User: Which surface of bacterial adenylosuccinate synthetase does this 74-residue minibinder cover?

Target sequence: MTDFVLTKLDVLTGLDQIPVCVAYDVDGTRVDEVPVNQSDFHHATPIYENFPGWREDITGARSFDDLPANAQKYVLALEAMSGARFSAIGVGPARDAIVVRHELV

Starting binder: SPPFSPELERELERLARRAEEIRRAGGGPEAVRELARELEALAEEYPELSGPFYFEFDPNRPIRVIPVYAEERR

Predicted complex (target, then binder):
Amino acid sequence: MTDFVLTKLDVLTGLDQIPVCVAYDVDGTRVDEVPVNQSDFHHATPIYENFPGWREDITGARSFDDLPANAQKYVLALEAMSGARFSAIGVGPARDAIVVRHELV
Amino acid sequence: SPPFSPELERELERLARRAEEIRRAGGGPEAVRELARELEALAEEYPELSGPFYFEFDPNRPIRVIPVYAEERR
């Protein structure tokens, strides 16, 4: 089972468009999943599609539902692309600015 | 993209081992939150991690860190 931690989501606040990695180019071949070995990762180039951003300050969010709708859609798009789950999301510089979605079980 | 420095790779491997320890111990939301804080702190220390990224945990694969958004402006 694969779990991800997304950091610094709050850095994206204020952008009109935010790229989402929807695939990788590995030596001229499109791969729709995150590369599974280190050699492929070194040769992988992300392929992006743009999603609308948000203006709201998210640093106070403590649950997924606290996030703006576009921030939620952005995270869900990353999950759909990867086929895995984001267990934690960093939303700000404060020690407790972390949204936990899933336990590592 | 060039590989991370050996020092940063060692730190990421340490955090991957920590994630596995949390999984084996049945770690709940607070343990996951602490791991995420450590990743955020590492990102403040190393310029290679200056933008949003995600950090993959899989017990059967080497750790991976994937940039979410390119830092450089066109």

Model: The site takes in the strand near the start of the target sequence, along with neighbouring strands, loops and helices, and mixes hydrophobic side chains with charged ones. All complexes here are computer models, so the binding outcomes are predictions, not measurements. The starting binder has no reliable placement on the target. It serves as the first reference, meaning the best design so far, against which each variant is compared.

User: What does the binder substitution R61->N do?

Model: Predicted binding stays about the same. This loop position trades a long, positive side chain for a short, neutral amide, but the binder still has no settled position, so there are no contacts to interpret.

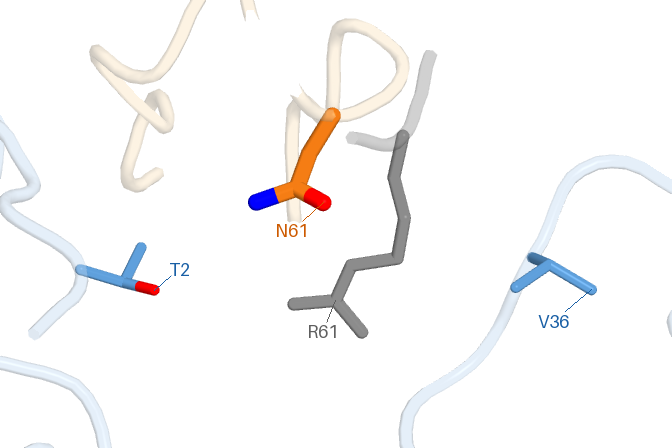
R61->N with target T2 and V36, showing the old side chain in gray, the new one in orange and target residues in blue. The close-ups each come from a single predicted structure, whose polar contacts are dashed; a bond that most other predictions lack is treated as absent in the text.

User: What about R23->K together with R37->Y?

Model: Predicted affinity is essentially unchanged. The first substitution keeps a positive charge in helix 1, and the second replaces one with an aromatic ring in helix 2. The placement remains uncertain, and neither is kept.

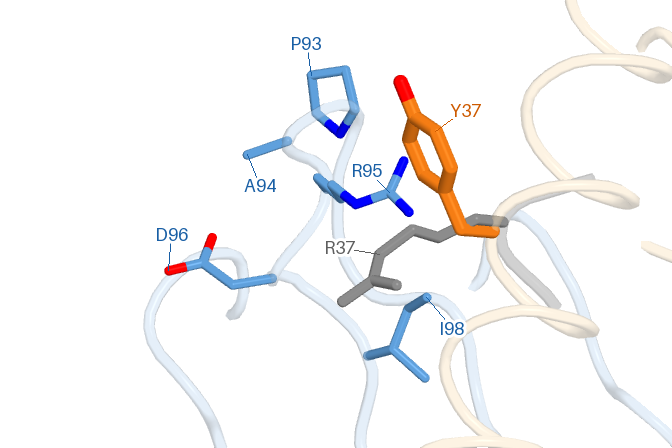
R37->Y with target residues including P93, R95 and I98.

User: And G28->R?

Model: It makes no appreciable difference to predicted binding. A flexible loop glycine gains a large, charged side chain, yet the complex is still poorly defined. The starting binder remains the reference.

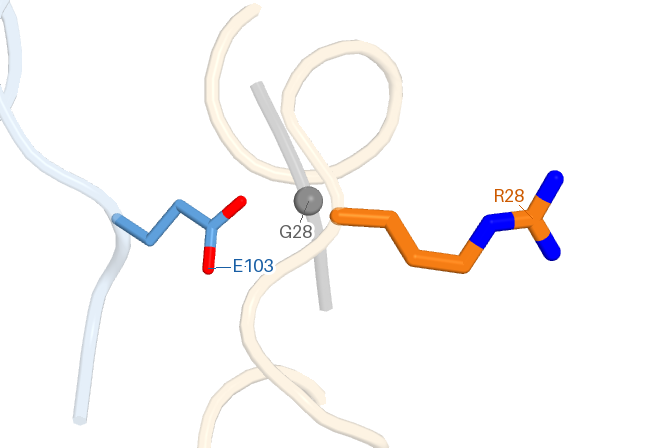
G28->R with target E103.

User: How does Y54->I fare?

Model: It is predicted to improve binding greatly. With tyrosine at this position in strand 1, the binder has no dependable placement. With isoleucine it settles, and I54 rests against target F4 and F86. A compact, branched hydrocarbon probably fits this aromatic patch better than a longer ring with a polar hydroxyl. Around it, binder strand 1 pairs with the backbone of target D3, V5 and T7. This variant becomes the reference.

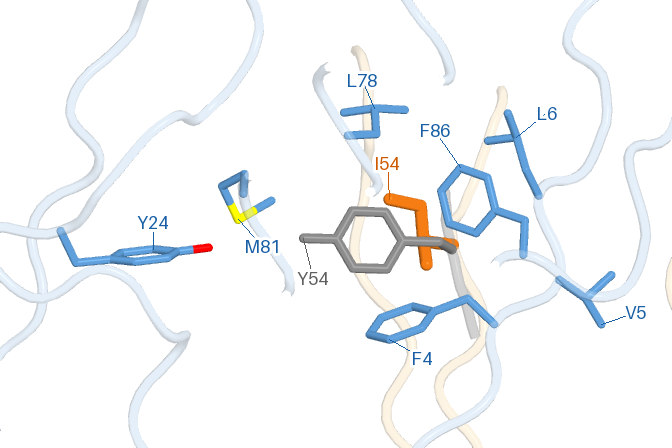
Y54->I with target residues including F4, L6, L78 and F86.

User: On that background, what comes of R37->Y with L39->F?

Model: Predicted affinity holds about level. In helix 2, binder R37 lies against target R95 and hydrogen-bonds to its backbone, whereas tyrosine keeps only the packing. Binder L39 contacts target V5, while phenylalanine merely grazes T7. Binder V32 also gains contact with target V105, which may offset the losses. Neither substitution is carried forward.

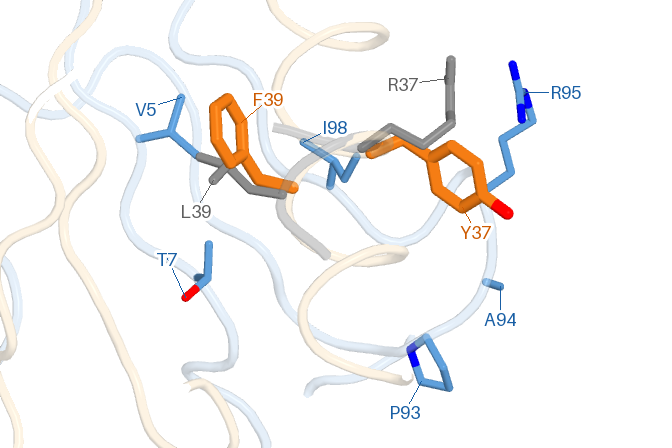
R37->Y and L39->F with target residues including V5, T7 and R95.

User: What does F53->R do?

Model: The variant is a comparable predicted binder, and the reference stands. This strand 1 residue hydrogen-bonds to target T7 through its backbone, which arginine does just as phenylalanine does.

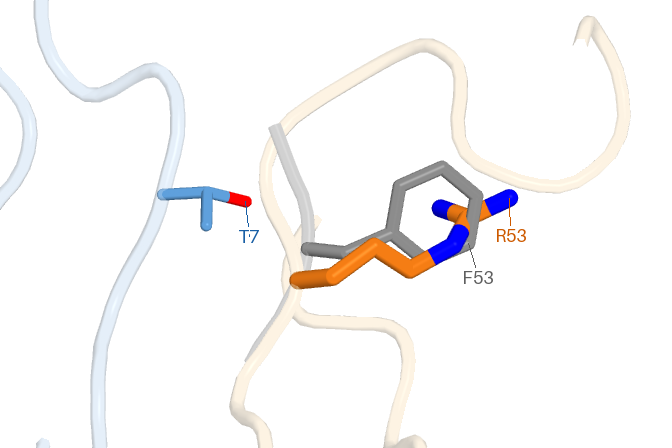
F53->R with target T7.

User: And R64->I?

Model: Predicted affinity decreases sharply. Binder R64, in strand 2, only brushes target P35, and isoleucine makes no lasting contact. Elsewhere, binder E44 loses its salt bridge to target K8, and binder Y69 leaves target L15 and P19, while the backbones of binder L49 and S50 gain hydrogen bonds to K8. The local contact hardly explains so large a drop, which may reflect a wider shift in how the binder sits. R64 stays.

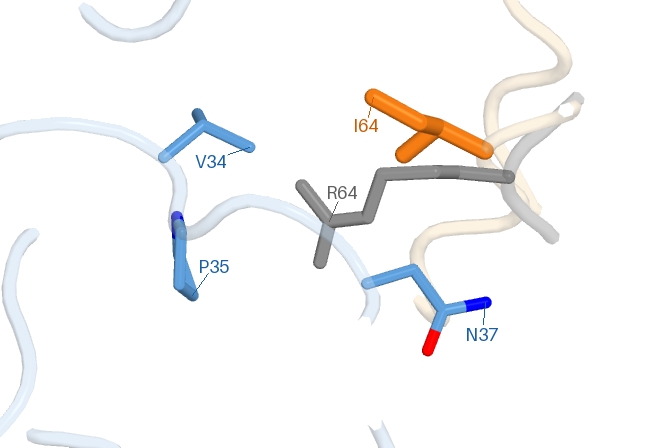
R64->I with target V34, P35 and N37.

User: What happens with F55->V?

Model: It is predicted to impair binding. Binder F55, in strand 1, pairs with the backbone of target V5 and leans against target T7. Valine preserves the pairing but loses the T7 contact, presumably because it is too short. New contacts from binder P29 to target E103, and from binder L49 and S50 to target K8, do not make up the difference.

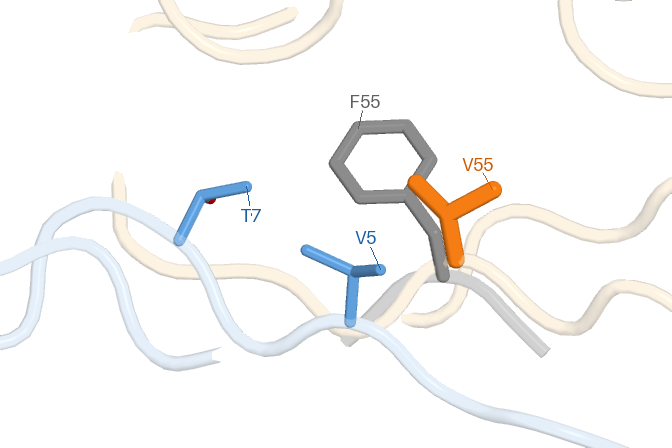
F55->V with target V5 and T7.

User: How about R37->K combined with F55->D?

Model: This is a far poorer predicted binder. It no longer has a reliable placement, so neither the contact of binder R37 with target R95 nor those of binder F55 with target V5 and T7 have a clear counterpart. Putting a carboxylate where a ring packs is plausibly costly, but the two substitutions cannot be judged separately.

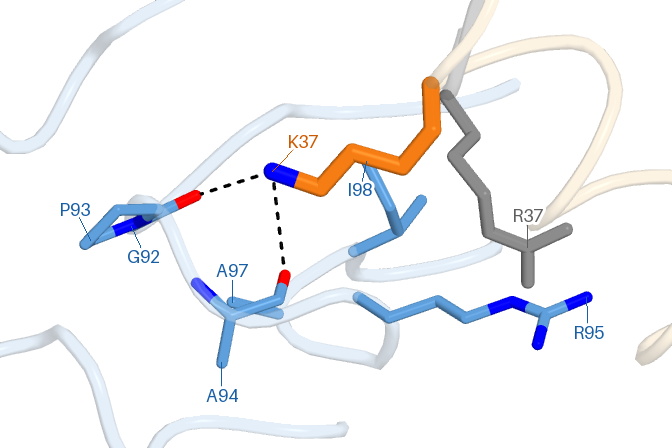
R37->K with target residues including P93, R95 and I98.

User: What is the effect of E56->T?

Model: Predicted affinity decreases steeply. Binder E56, in strand 1, lies along target T2 and F4, while threonine reaches only F4. Contacts from binder E40 to target G90 and from binder A43 to target K8 also disappear. Threonine generally suits strands, so the result suggests that glutamate's reach, or perhaps its charge, matters more here.

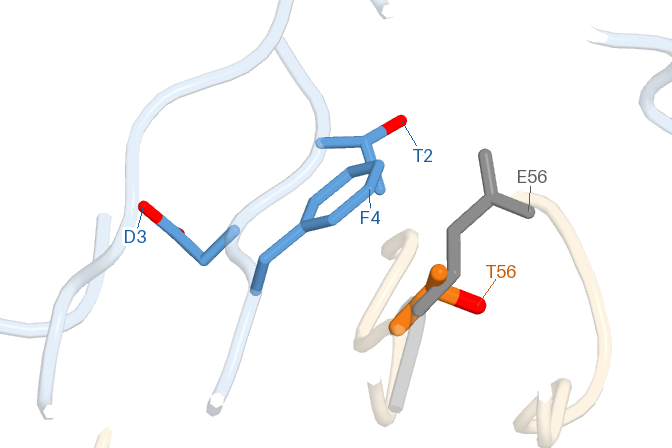
E56->T with target T2, D3 and F4.

User: And F55->I?

Model: The variant is a poorer predicted binder. Like valine, isoleucine retains the backbone bond to target V5 and gives up the packing against T7. Hydrophobicity alone seems insufficient, and the length and flat face of phenylalanine probably count. The reference still carries only Y54->I.

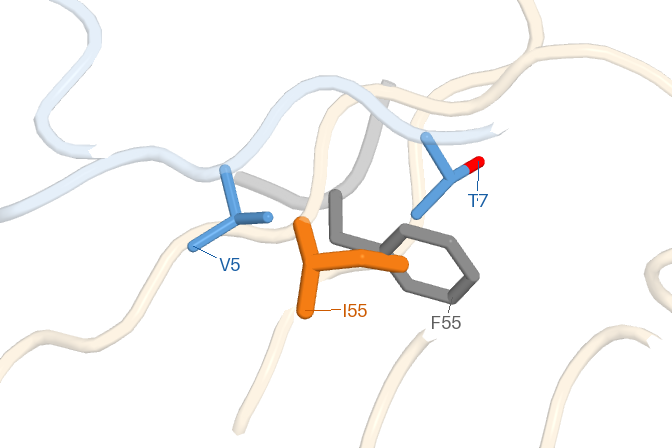
F55->I with target V5 and T7.

User: What about F53->P with R73->N?

Model: The pair is predicted to impair binding severely, and the contacts do not show why. Binder position 53 keeps its modelled hydrogen bonding to target T7. In the binder's tail, N73 meets target P19 and Y48, where arginine has no consistent partner. Binder E40 and I66 also gain contacts with target K8 and F4, respectively. Proline restricts the backbone and lacks an amide hydrogen, so it may strain strand 1, but its effect is not isolated.

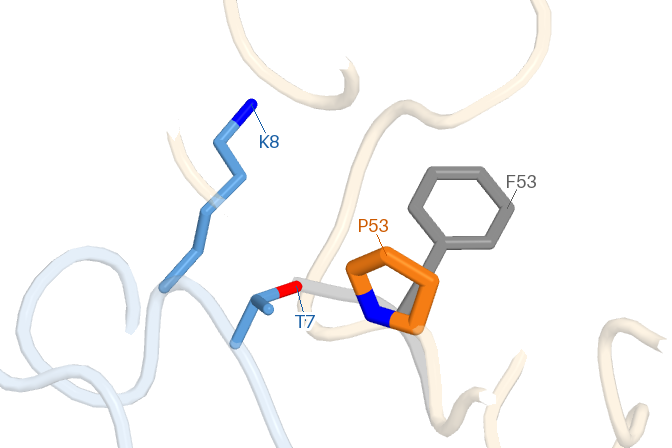
F53->P with target T7 and K8.

User: How does R37->K fare alongside F57->K?

Model: There is a large decrease in predicted affinity. Binder K37 touches target R95 and I98 but lacks arginine's hydrogen bond to the R95 backbone. In strand 1, K57 keeps the backbone pairing with target D3 but loses phenylalanine's contact with V5. The salt bridge from binder R23 to target D3 also goes, as does some helix 2 packing, despite new contacts at target T7 and K8. Either lysine could be responsible, and neither is kept.

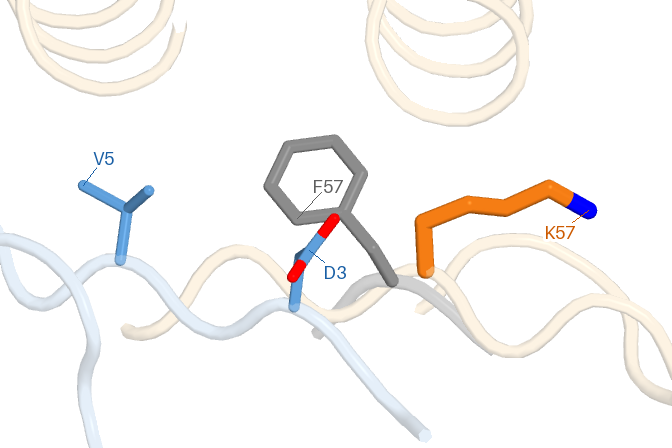
F57->K with target D3 and V5.

User: What do E44->N and D58->A do together?

Model: They are predicted to improve binding. In helix 2, the salt bridge from binder E44 to target K8 becomes a hydrogen bond from asparagine. In the loop after strand 1, the hydrogen bond from binder D58 to target T2 gives way to a light touch from alanine, and binder P59 comes to rest on target M1. Shedding carboxylates may lower the cost of removing water from the interface, though neither substitution can be credited alone. Both enter the reference.

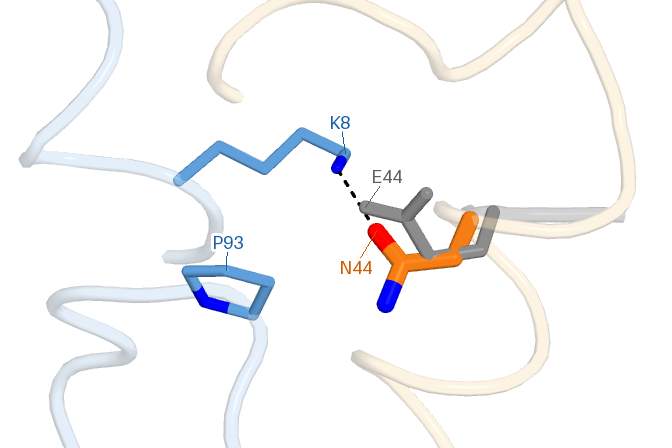
E44->N with target K8 and P93.

User: What does F53->R do in this reference?

Model: Predicted binding is much the same. The backbone hydrogen bonds to target T7 persist. Binder I22 gains contact with target L104, and binder V32 with target V100 and E103, without evident benefit, so F53 stays.

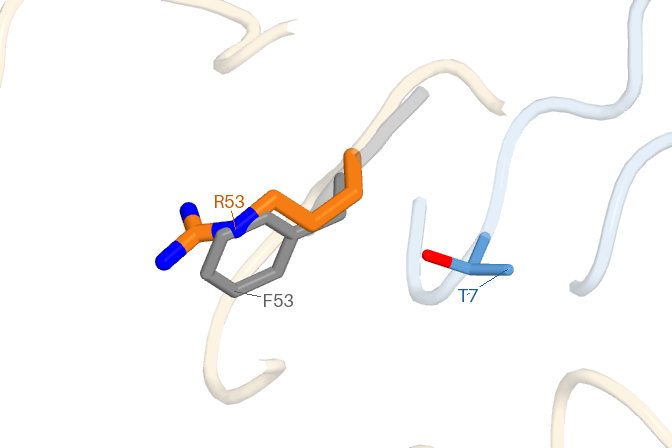
F53->R with target T7.

User: And F53->L?

Model: Predicted affinity decreases. Leucine makes the same backbone bonds to target T7. Binder A43 loses contact with target K8, while binder I22 and R23 gain contacts at the end of the target chain. These changes do not clearly explain why leucine fares worse than both phenylalanine and arginine.

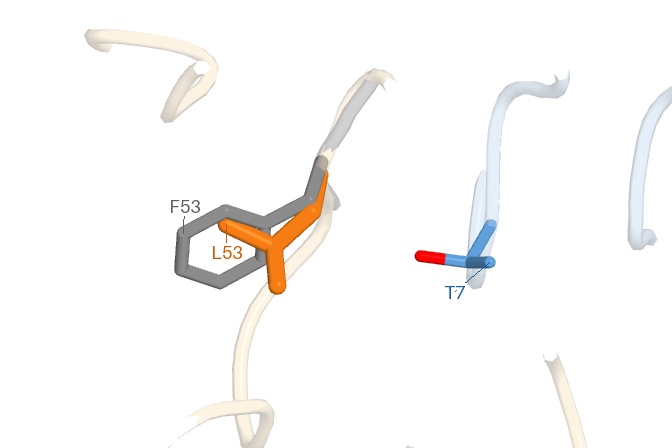
F53->L with target T7.

User: What comes of G27->R?

Model: This variant is a better predicted binder. The loop glycine has no steady partner, whereas arginine extends to lie against target M1. Nearby, binder P29 gains contact with target H102, and binder V32 with target V100 and V105, although binder A43 loses target K8. The long side chain may help seat this end of helix 2. R27 joins the reference.

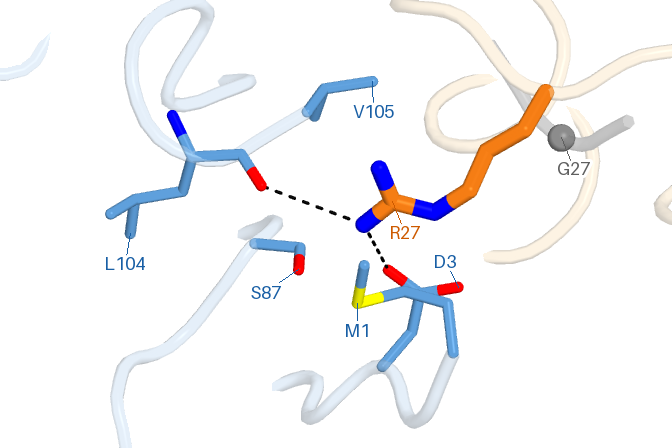
G27->R with target residues including M1, D3 and V105.

User: With R27 present, how does F53->R fare?

Model: Predicted affinity again barely moves, and the backbone bonds to target T7 remain. Binder R27 and F57 gain contact with target D3, and binder R33 with target I98. Against that, binder R23 loses its salt bridge to D3, and binder V32 and Y69 lose target V100 and L12, respectively. The reference is unchanged.

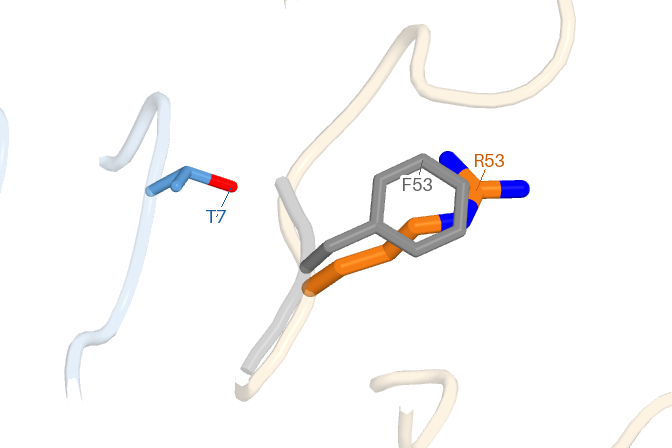
F53->R with target T7.

User: What about F57->Q?

Model: It is a similar predicted binder and is not adopted. Glutamine keeps the backbone bond to target D3 and loses the ring's contact with V5. Binder A36 picks up V5 and binder A43 regains target K8, while binder V32 and L39 lose target V100 and T7, respectively. The ring thus seems dispensable here, which suggests that its loss alone does not explain the result for R37->K with F57->K.

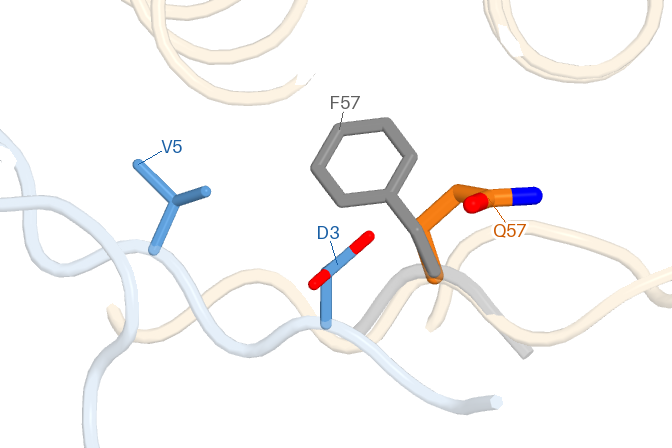
F57->Q with target D3 and V5.

User: Which design ranks best overall?

Model: It is the variant carrying G27->R, E44->N, Y54->I and D58->A, a far better predicted binder than the start, with a confidently modelled interface.

Its sequence is: SPPFSPELERELERLARRAEEIRRAGRGPEAVRELARELEALANEYPELSGPFIFEFAPNRPIRVIPVYAEERR

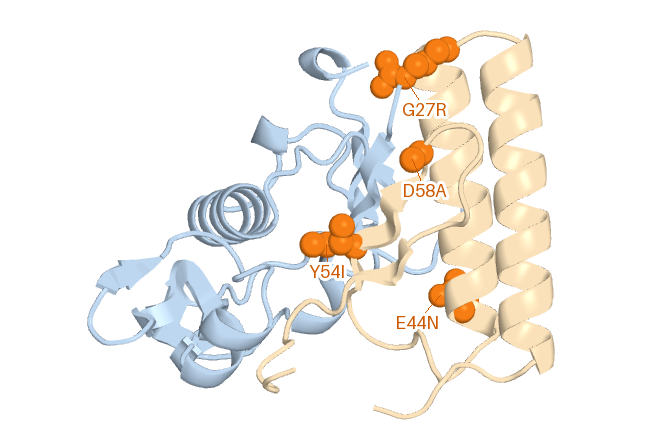
The whole final complex, with the target in pale blue, the binder in pale orange and the side chains that differ from the start as orange spheres.

User: So what does this target want from a binder?

Model: The predictions favor a strand whose positions 53, 55 and 57 pair with the backbone of target T7, V5 and D3. Along that binder strand, they favor a compact, hydrophobic isoleucine at 54 against target F4 and F86, an aromatic ring at 55 against target T7, and the longer glutamate over threonine at 56, beside target T2 and F4. Binder position 53 accepts phenylalanine or arginine, and 57 accepts phenylalanine or glutamine.

Around the strand, the best model has binder helix 2 covering target V5, T7, I98 and V100, and binder R23 forming a salt bridge with target D3. Predicted binding benefits from arginine at binder position 27, reaching target M1, and from the neutral pair N44 and A58 in place of acidic residues.

The predictions argue against tyrosine at binder position 54, branched aliphatic residues at 55, leucine at 53 and isoleucine at 64, even though R64 makes little direct contact. Proline at 53, aspartate at 55 and lysine at 37 or 57 also warrant caution, though each appears only alongside another substitution.